A glycine sits just ahead of an exposed strand on our target, between that strand's backbone and a neighbouring patch of helices. The protein is Kelch-like protein 17 isoform X2 from Neoptera, and the sequence used here may be a single domain of it.

Target: MFVHLNGQLCDVTLRCGMDTIHAHRVVLASTSPYFHAMFNDDMVEKGQTEIGFQDIDAMALRHLVDFSYTGEIMITEENVQVLLPASSLLQISSVREACCKFLMRQLHPSNCLGIRSFAGE

Starting binder: NFILRFGREHLEFLIKQYKYYVEKLKRLEEEDEEDDEEEIEEIEELIEALFIVIQRIIKAFAKEAQ

Here is the predicted structure of the unmutated complex.
Amino acid sequence: MFVHLNGQLCDVTLRCGMDTIHAHRVVLASTSPYFHAMFNDDMVEKGQTEIGFQDIDAMALRHLVDFSYTGEIMITEENVQVLLPASSLLQISSVREACCKFLMRQLHPSNCLGIRSFAGE
Amino acid sequence: NFILRFGREHLEFLIKQYKYYVEKLKRLEEEDEEDDEEEIEEIEELIEALFIVIQRIIKAFAKEAQ
Repeated sequence: MFVHLNGQLCDVTLRCGMDTIHAHRVVLASTSPYFHAMFNDDMVEKGQTEIGFQDIDAMALRHLVDFSYTGEIMITEENVQVLLPASSLLQISSVREACCKFLMRQLHPSNCLGIRSFAGE
Repeated sequence: NFILRFGREHLEFLIKQYKYYVEKLKRLEEEDEEDDEEEIEEIEELIEALFIVIQRIIKAFAKEAQ
């Protein structure tokens, strides 16, 4: 049997704005205490669950779901502002902390060009 | 750009779940109850999805080590 992560064999549906994301509860729970607490310990279910989100950017949610499946996420200047609140809501601490670090680096000069200089000492 | 990867604990969670459902499947198959047939199919599909996800994540960790 051939299994794809593009919607097949999924047991939960996430709705955010106009977007719909199909996923597996156990995979979402692996990175998110929010989802872990929402789902019980038995990730097999006899029916479907649909979960709506009002306060999360749809693409940020999609990136965080992809992170749960791939084990990696790219944080960029374009996405960090929406990833930070989304990761905070879903309690994905590693992404939230990485977003904070990313933003702090944007406020400071690069680590190789921080200069303390003494004029005429 | 910054690429963040899983902490090891998330991969360990997925592996633990995989093992749990493999064991649950064996017990249900030993019981051979008609009520369990749909659950057996659902668990088989979940095990397969877990295996694929775990393999993908292991590959991502291997790339980082190169």

The 66-residue binder lays a short strand alongside the target's, hydrogen bonding to that glycine, Gly71, and to target Ile73 and Ile75. Two binder helices cover the adjoining surface. All structures here are predictions, and every change in binding is a computer model's judgment of them, with nothing measured. In each round, a script mutates the best design so far, the parent sequence. Mutations always refer to the binder.

## Round 1: Positions on both helices

Tyr21Leu, Lys24Ala and Glu48Lys come together. Tyr21 hydrogen bonds to the backbone of target Met43 and rests on target Val44, while the other two have no lasting contacts.

The variant is a poorer predicted binder and is dropped. None of the new residues engages the target consistently. Leucine lacks tyrosine's hydroxyl, a plausible cause, though the charge changes could also matter.

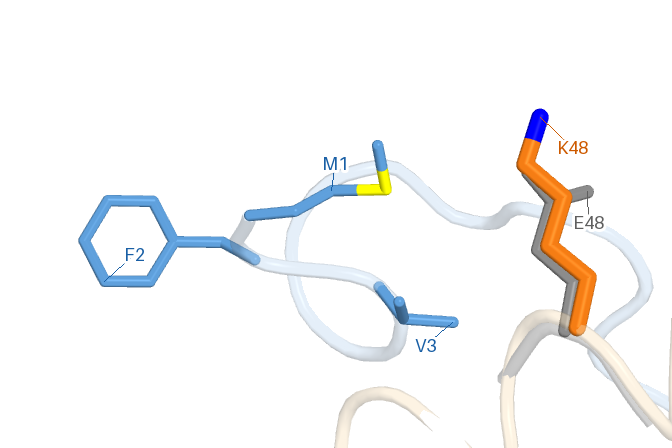
Glu48Lys near target Met1, Phe2 and Val3, with the old side chain gray, the new one orange and target residues blue, as in all close-ups. In every panel, a dashed line is a polar contact in that particular model; a bond that most other predictions lack is treated as absent in the text.

## Round 2: The loop after the strand

Next are Phe6Tyr, Tyr21Asn and Ile57Thr. Phe6 nestles against target Thr31, Phe67, Ser68 and Gly71. Tyr21 holds target Met43 and Val44, and Ile57 skims target residues 68 to 71.

The set is predicted to be severely damaging, and the model cannot place the binder reliably. All three mutations add polarity, which may be costly where side chains are enclosed, but their effects cannot be separated.

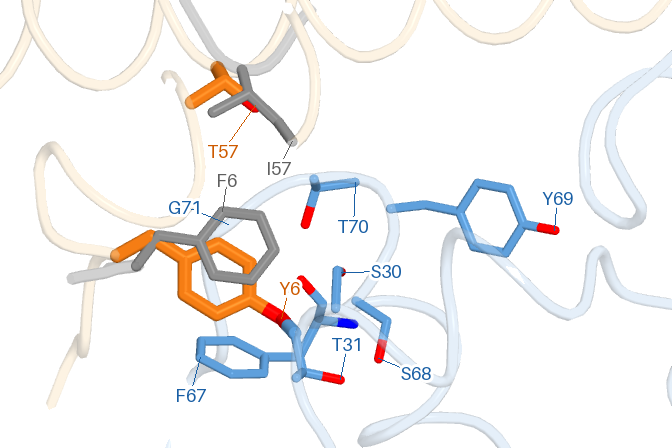
Phe6Tyr and Ile57Thr with target Ser30, Thr31 and Phe67 through Gly71.

## Round 3: Histidine in the first helix

His10Gln replaces a ring that lies against target Ser30 and Thr31 and hydrogen bonds to the Ser30 backbone.

It comes out behind in the prediction. Glutamine keeps only the Thr31 contact, and binder Phe13 loses touch with target His36, suggesting a less well seated helix. The starting design remains the parent.

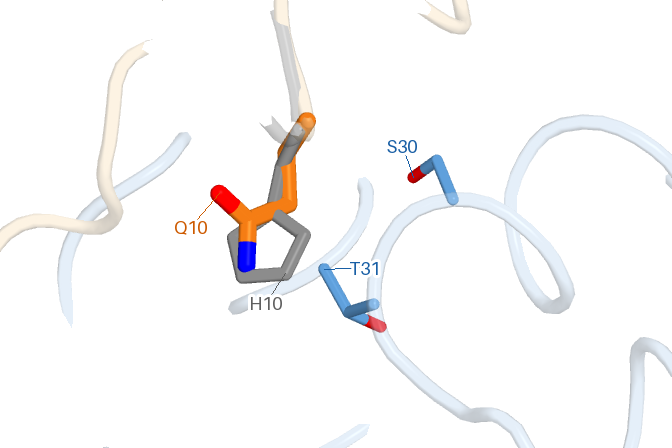
His10Gln beside target Ser30 and Thr31.

## Round 4: Two phenylalanines and a histidine

His10Gln returns with Phe2Val and Phe6Val. Phe2 leans on target Ile75 and Ala98, Phe6 sits by target Phe67 and Gly71, and His10 meets target Ser30 and Thr31.

This combination is predicted to strengthen binding and becomes the parent sequence. Both valines preserve their backbone hydrogen bonds. Val2 touches target Phe102, Val6 retains Phe67 and Gly71, and Gln10 reaches both Ser30 and Thr31. Binder Lys63 also gains a salt bridge to target Glu72.

Since His10Gln fared poorly alone, the benefit probably involves one or both valines. Smaller side chains may let the strand settle more comfortably.

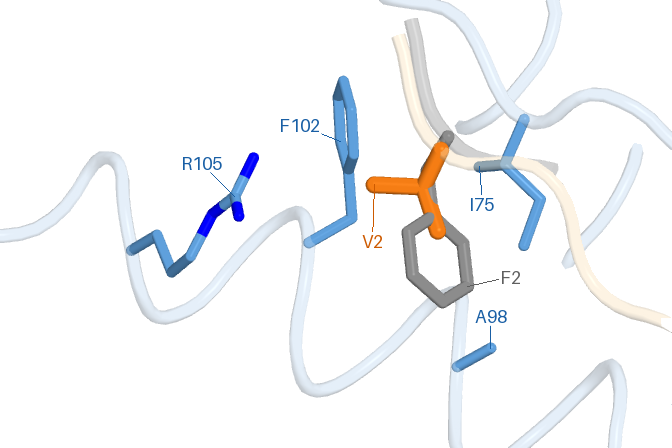
Phe2Val with target Ile75, Ala98, Phe102 and Arg105.

## Round 5: The ring at position 13

Phe13Val acts alone, on a residue that spans target Val26, Ala29, Ser30 and His36.

The result is a much poorer predicted binder, so Phe13 stays. Valine reaches only Ser30. It is probably too short to cover this patch, and its branched shape is also less suited to a helix.

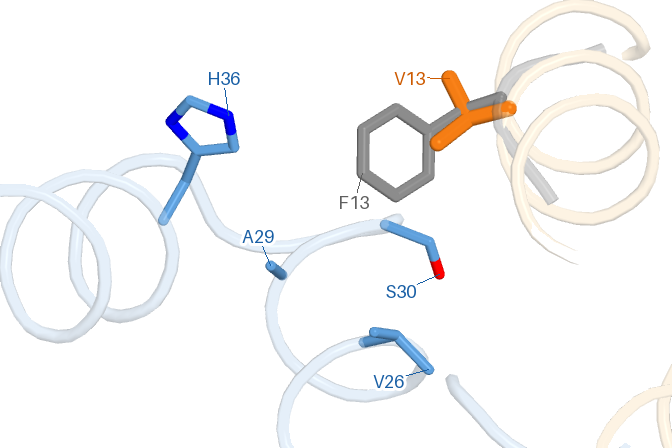
Phe13Val against target Val26, Ala29, Ser30 and His36.

## Round 6: Along the strand

Ile3Thr changes the side chain resting on target Met74.

The mutation is predicted to be tolerated, with no clear gain, and the parent stands. Threonine only grazes target Glu72, Ile73 and Met74. It shares isoleucine's strand-friendly branching, which may matter more here than the hydrophobic contact.

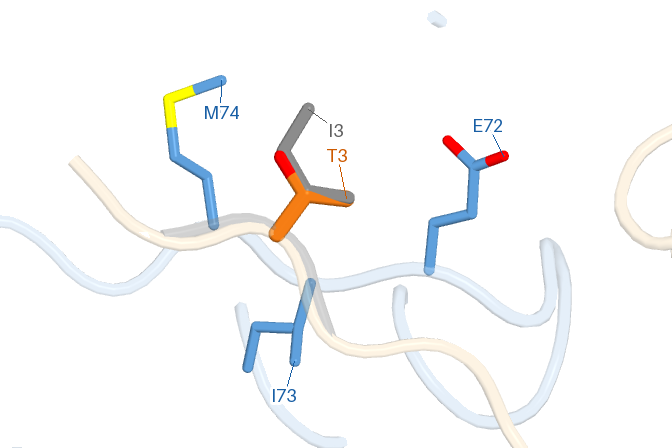
Ile3Thr across from target Glu72, Ile73 and Met74.

## Round 7: The N-terminal end

This round combines Asn1Met, Val2Ile and Leu4Trp. Asn1 touches target Met74 and Thr76, Val2 meets target Phe102, and Leu4 tucks against target Ile73, Ser94 and Val95.

Together they are predicted to weaken binding and are discarded. All three new residues make only glancing contact, and the backbone hydrogen bonds to target Ile73 and Ile75 disappear. Added bulk, most obviously the tryptophan, may pry the strands apart.

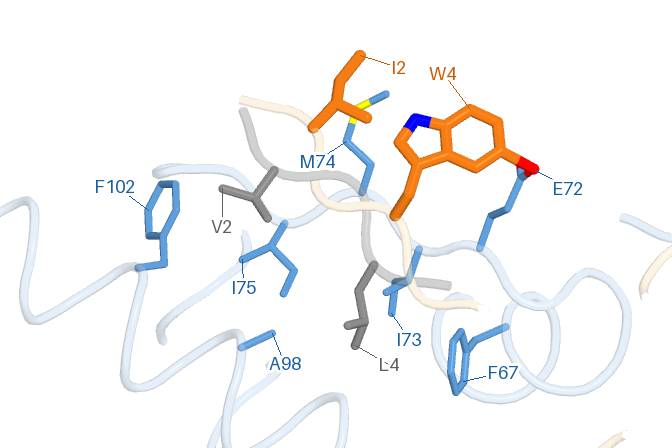
Leu4Trp and Val2Ile with target Phe67, Glu72 through Ile75, Ala98 and Phe102.

## Round 8: Strand and helices together

Leu4Gln, Gln10Leu and Val53Lys alter residues that contact, respectively, target Ile73, Ser94 and Val95; Ser30 and Thr31; and Tyr69.

The variant falls far behind in the prediction, with no dependable bound arrangement. It puts polar or charged groups at two hydrophobic contacts and removes an amide beside the target's hydroxyls. Any of these could be responsible.

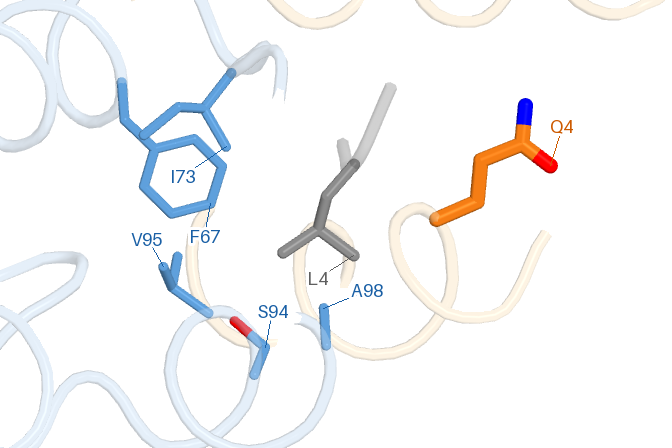
Leu4Gln, laid onto the earlier design's pose, with target Phe67, Ile73, Ser94, Val95 and Ala98.

## Round 9: Along the second helix

The mutations are Ala49Gln, Arg56Asn and Lys63Asn. Ala49 touches target His24, Arg56 brushes target Tyr69, Thr70 and other nearby residues, and Lys63 forms the salt bridge with target Glu72.

Predicted binding is essentially unchanged, and the parent is kept. Gln49 adds a contact with Tyr69, and Asn56 hydrogen bonds to the Tyr69 backbone and meets Thr70. The salt bridge is gone, so gains and losses may cancel.

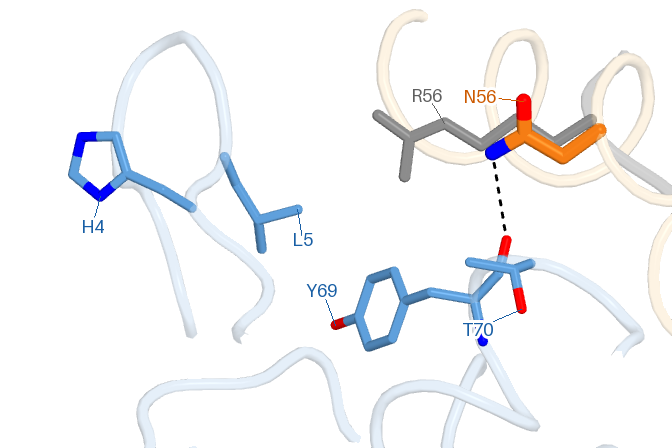
Arg56Asn near target His4, Leu5, Tyr69 and Thr70.

## Round 10: The tip and the second helix

Asn1Ile joins Glu45Ser and Leu46Tyr. Asn1 lies on target Met74 and Thr76, Glu45 on target Leu9, and Leu46 sits loosely by target His24 and Val26.

The trio is predicted to weaken binding sharply and is rejected. Tyr46 gains a hydrogen bond to target Asp11 and leans on Val26. However, Ile1 loses Thr76, Ser45 hardly reaches Leu9, and binder Ile3 leaves Met74. These modest losses do not readily explain so large a drop.

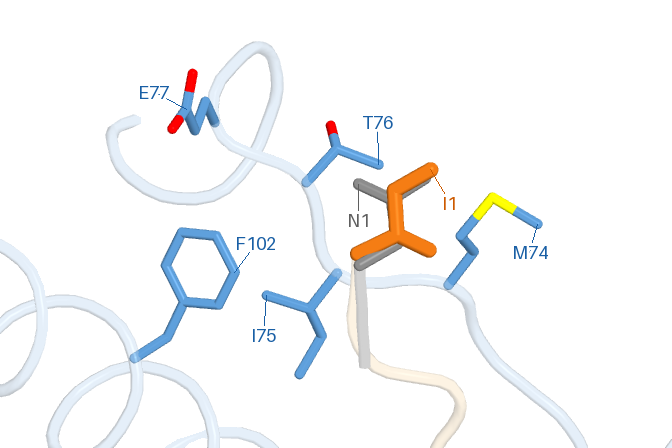
Asn1Ile with target Met74 through Glu77 and Phe102.

## Round 11: Two lysines and a valine

Here we have Arg5Lys, Leu14Lys and Ile52Val. Arg5 forms a salt bridge with target Glu72, Leu14 presses on target Ser30, and Ile52 touches target Leu5.

This is a far poorer predicted binder, for which no reliable complex emerges. Two of the mutations are conservative, so suspicion falls on Leu14Lys, which may bury a charge between the helix and the target. No variant tests it alone.

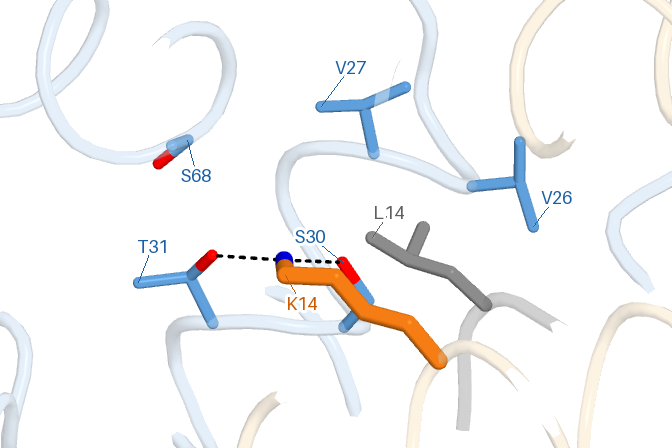
Leu14Lys with target Val26, Val27, Ser30, Thr31 and Ser68.

## Round 12: Tryptophan at position 13

Phe13Trp arrives with Leu46His and Arg56Leu. Phe13 covers its patch from target Val26 to His36, while Leu46 and Arg56 touch the target only lightly.

The prediction puts this variant far behind the parent. Trp13 keeps target Val26, Ala29 and Ser30 but loses His36. His46 gains contacts with target Val26, Met43 and Val44, including a hydrogen bond to the Met43 backbone, and Leu56 remains marginal. Larger rings may fit awkwardly, though the contacts leave the size of the loss unexplained.

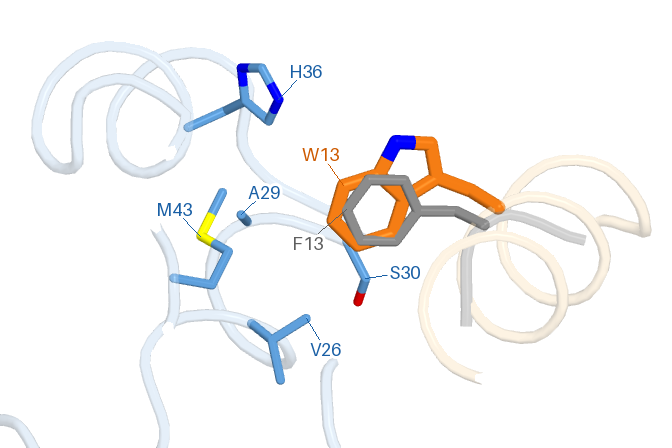
Phe13Trp with target Val26, Ala29, Ser30, His36 and Met43.

## Round 13: Facing the glycine loop

Ile57Glu replaces a side chain that just brushes target Ser68, Thr70 and Gly71.

This single mutation is predicted to be highly damaging, leaving the binder's placement uncertain. A carboxylate here may be cut off from water beside backbone carbonyls, or may disturb the binder's own core. Even a lightly touching residue can have strict requirements.

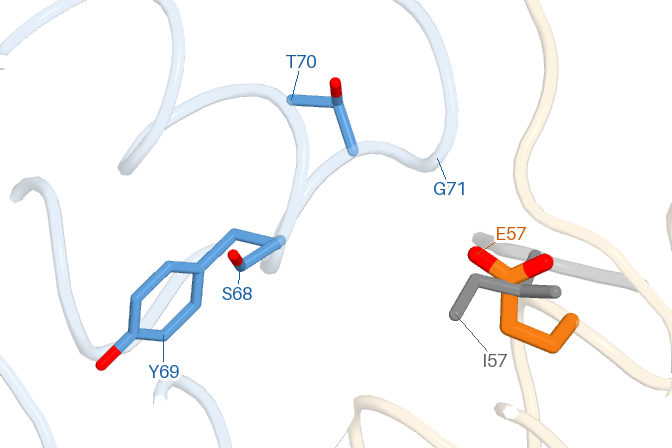
Ile57Glu beside target Ser68, Tyr69, Thr70 and Gly71.

## Round 14: Position 6 again

Val6Ala trims a residue that contacts target Phe67 and Gly71 and hydrogen bonds to Gly71 backbone to backbone.

The mutation is predicted to be advantageous and is carried forward. Alanine retains all of those interactions, so the contacts alone do not explain the gain. A methyl group may simply fit this corner with less strain.

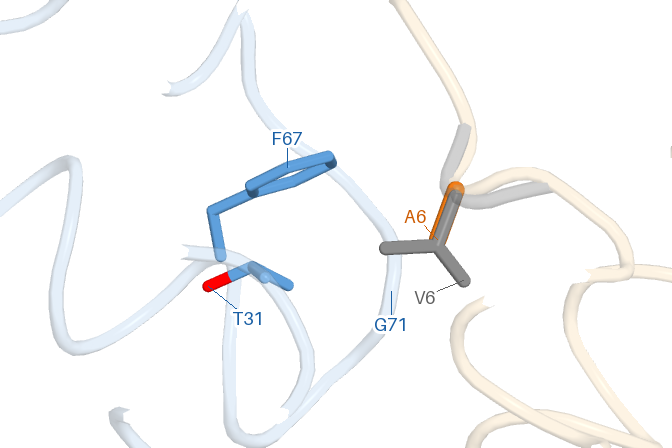
Val6Ala with target Thr31, Phe67 and Gly71.

## Round 15: Both faces of the strand

Asn1Ser, Leu4Val and Arg5Tyr are applied together. Asn1 touches target Met74 and Thr76; Leu4 meets target Ile73, Ser94, Val95 and Ala98; and Arg5 has its salt bridge to target Glu72.

The variant comes out ahead in the prediction and becomes the parent sequence. Ser1 keeps Met74. Val4 holds the backbone bond to Ile73 and touches Ile75 and Ser94, while Tyr5 lies against Glu72 with no salt bridge. In the binder's second helix, Val53 gains target Val27 and Ala60 shifts from Glu72 to Gly71.

Valine and tyrosine both favor strands, which may steady the pairing, but no single mutation can take the credit.

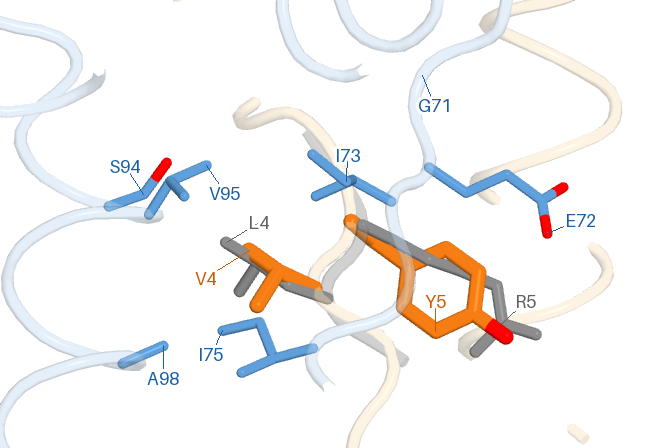
Leu4Val and Arg5Tyr with target Gly71 through Ile73, Ile75, Ser94, Val95 and Ala98.

## Round 16: Position 3 in a new setting

Ile3Thr is tried on the revised strand, where Ile3 still rests on target Met74.

Again the prediction is about level, and isoleucine stays. Threonine makes only faint contact, supporting the idea that this side chain contributes little.

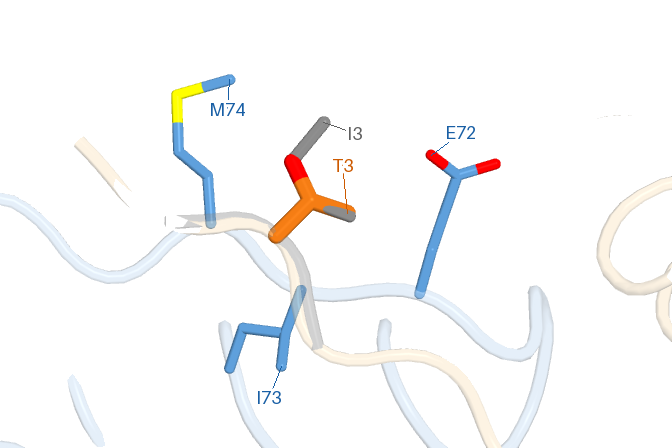
Ile3Thr next to target Glu72, Ile73 and Met74.

## Round 17: Glutamate in the second helix

Glu45Ala removes a side chain that touches target Leu9 and hydrogen bonds to its backbone.

The change is predicted to be tolerated but is not adopted. Alanine still touches Leu9. Elsewhere, binder Tyr21 hydrogen bonds to target Asp42 and Met43, and binder Lys24 forms a salt bridge with Asp42, perhaps offsetting the lost bond.

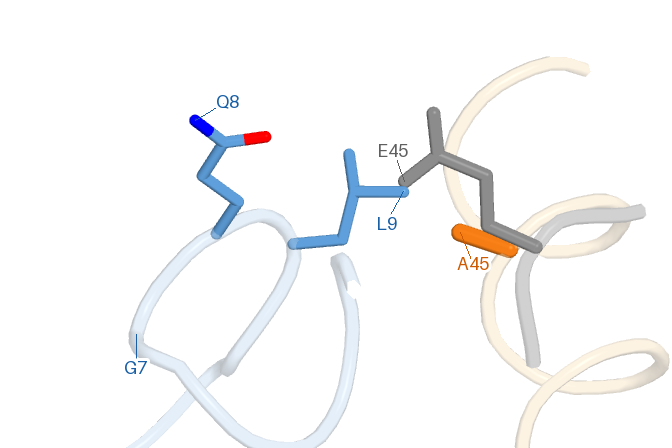
Glu45Ala near target Gly7, Gln8 and Leu9.

## Round 18: Positions 3, 8 and 53

Ile3Thr now accompanies Arg8Glu and Val53Ala. Ile3 touches target Met74, Arg8 has no persistent partner, and Val53 sits against target Val27 and Tyr69.

The set is predicted to weaken binding and is set aside. Thr3 again makes slight contact, Glu8 finds none, and Ala53 only grazes Tyr69. Because Ile3Thr was neutral alone, lost packing at position 53 is the likeliest cause, though the charge reversal may contribute.

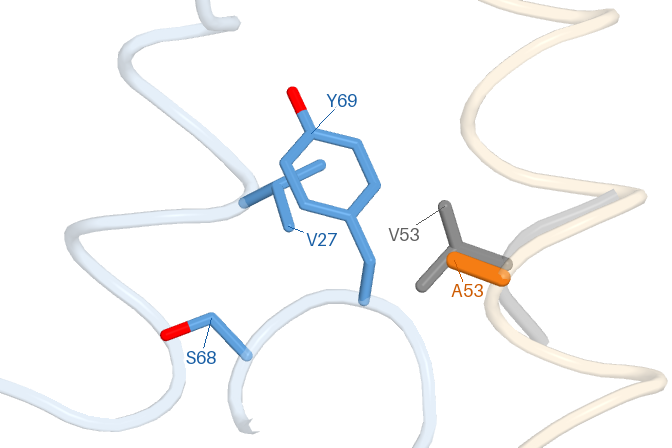
Val53Ala with target Val27, Ser68 and Tyr69.

## Round 19: Positions 13, 42 and 45

Phe13Val is combined with Glu42Leu and Glu45Ala. Phe13 spans target Val26, Ala29, Ser30 and His36, Glu42 has no regular contact, and Glu45 bonds to target Leu9.

The variant is a poorer predicted binder. Val13 again reaches only Ser30, Leu42 skims target Val44, and Ala45 still touches Leu9. Glu45Ala was tolerated alone, so the missing ring is the probable culprit.

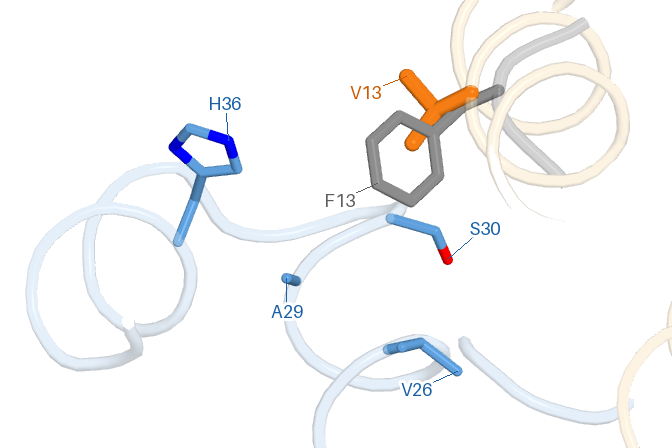
Phe13Val with target Val26, Ala29, Ser30 and His36.

## What this target wants

The best design comes from round 15. It is a far better predicted binder than the start, with a confidently modelled interface, and carries Asn1Ser, Phe2Val, Leu4Val, Arg5Tyr, Phe6Ala and His10Gln.

Final binder: SVIVYAGREQLEFLIKQYKYYVEKLKRLEEEDEEDDEEEIEEIEELIEALFIVIQRIIKAFAKEAQ

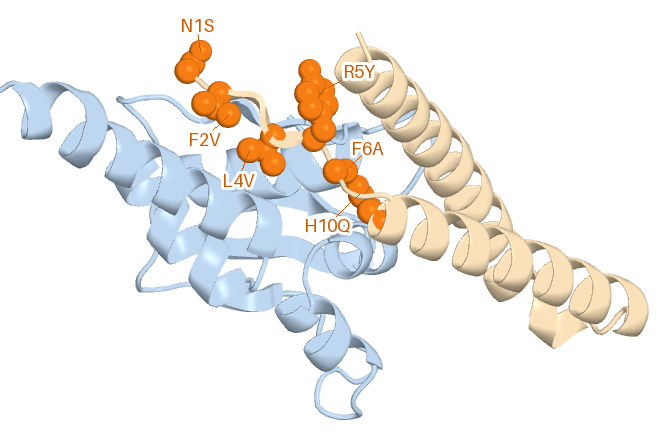
The whole final complex, with the target pale blue, the binder pale orange and side chains that differ from the start as orange spheres.

The predictions favor a strand whose positions 2, 4 and 6 hydrogen bond to the backbone of target Ile75, Ile73 and Gly71. Compact side chains suit it: valine at 2 and 4, supported only in combinations, and alanine at 6. Position 3 accepts isoleucine or threonine, and position 5 can do without a salt bridge.

On the first helix, the predictions favor Phe13 across target Val26, Ala29, Ser30 and His36, with Leu14 beside it. Gln10 hydrogen bonds to target Ser30 and the Ser68 backbone in the final model, but appears to depend on the slimmer strand. On the second helix, hydrophobic Val53 and Ile57 suit the surface around target Tyr69 and Thr70, while position 45 is more forgiving.

The clearest things to avoid are shrinking Phe13 and putting an acid at position 57. Evidence from combined mutations also argues against bulk or polarity at 4, lysine at 14 or 53, and alanine at 53.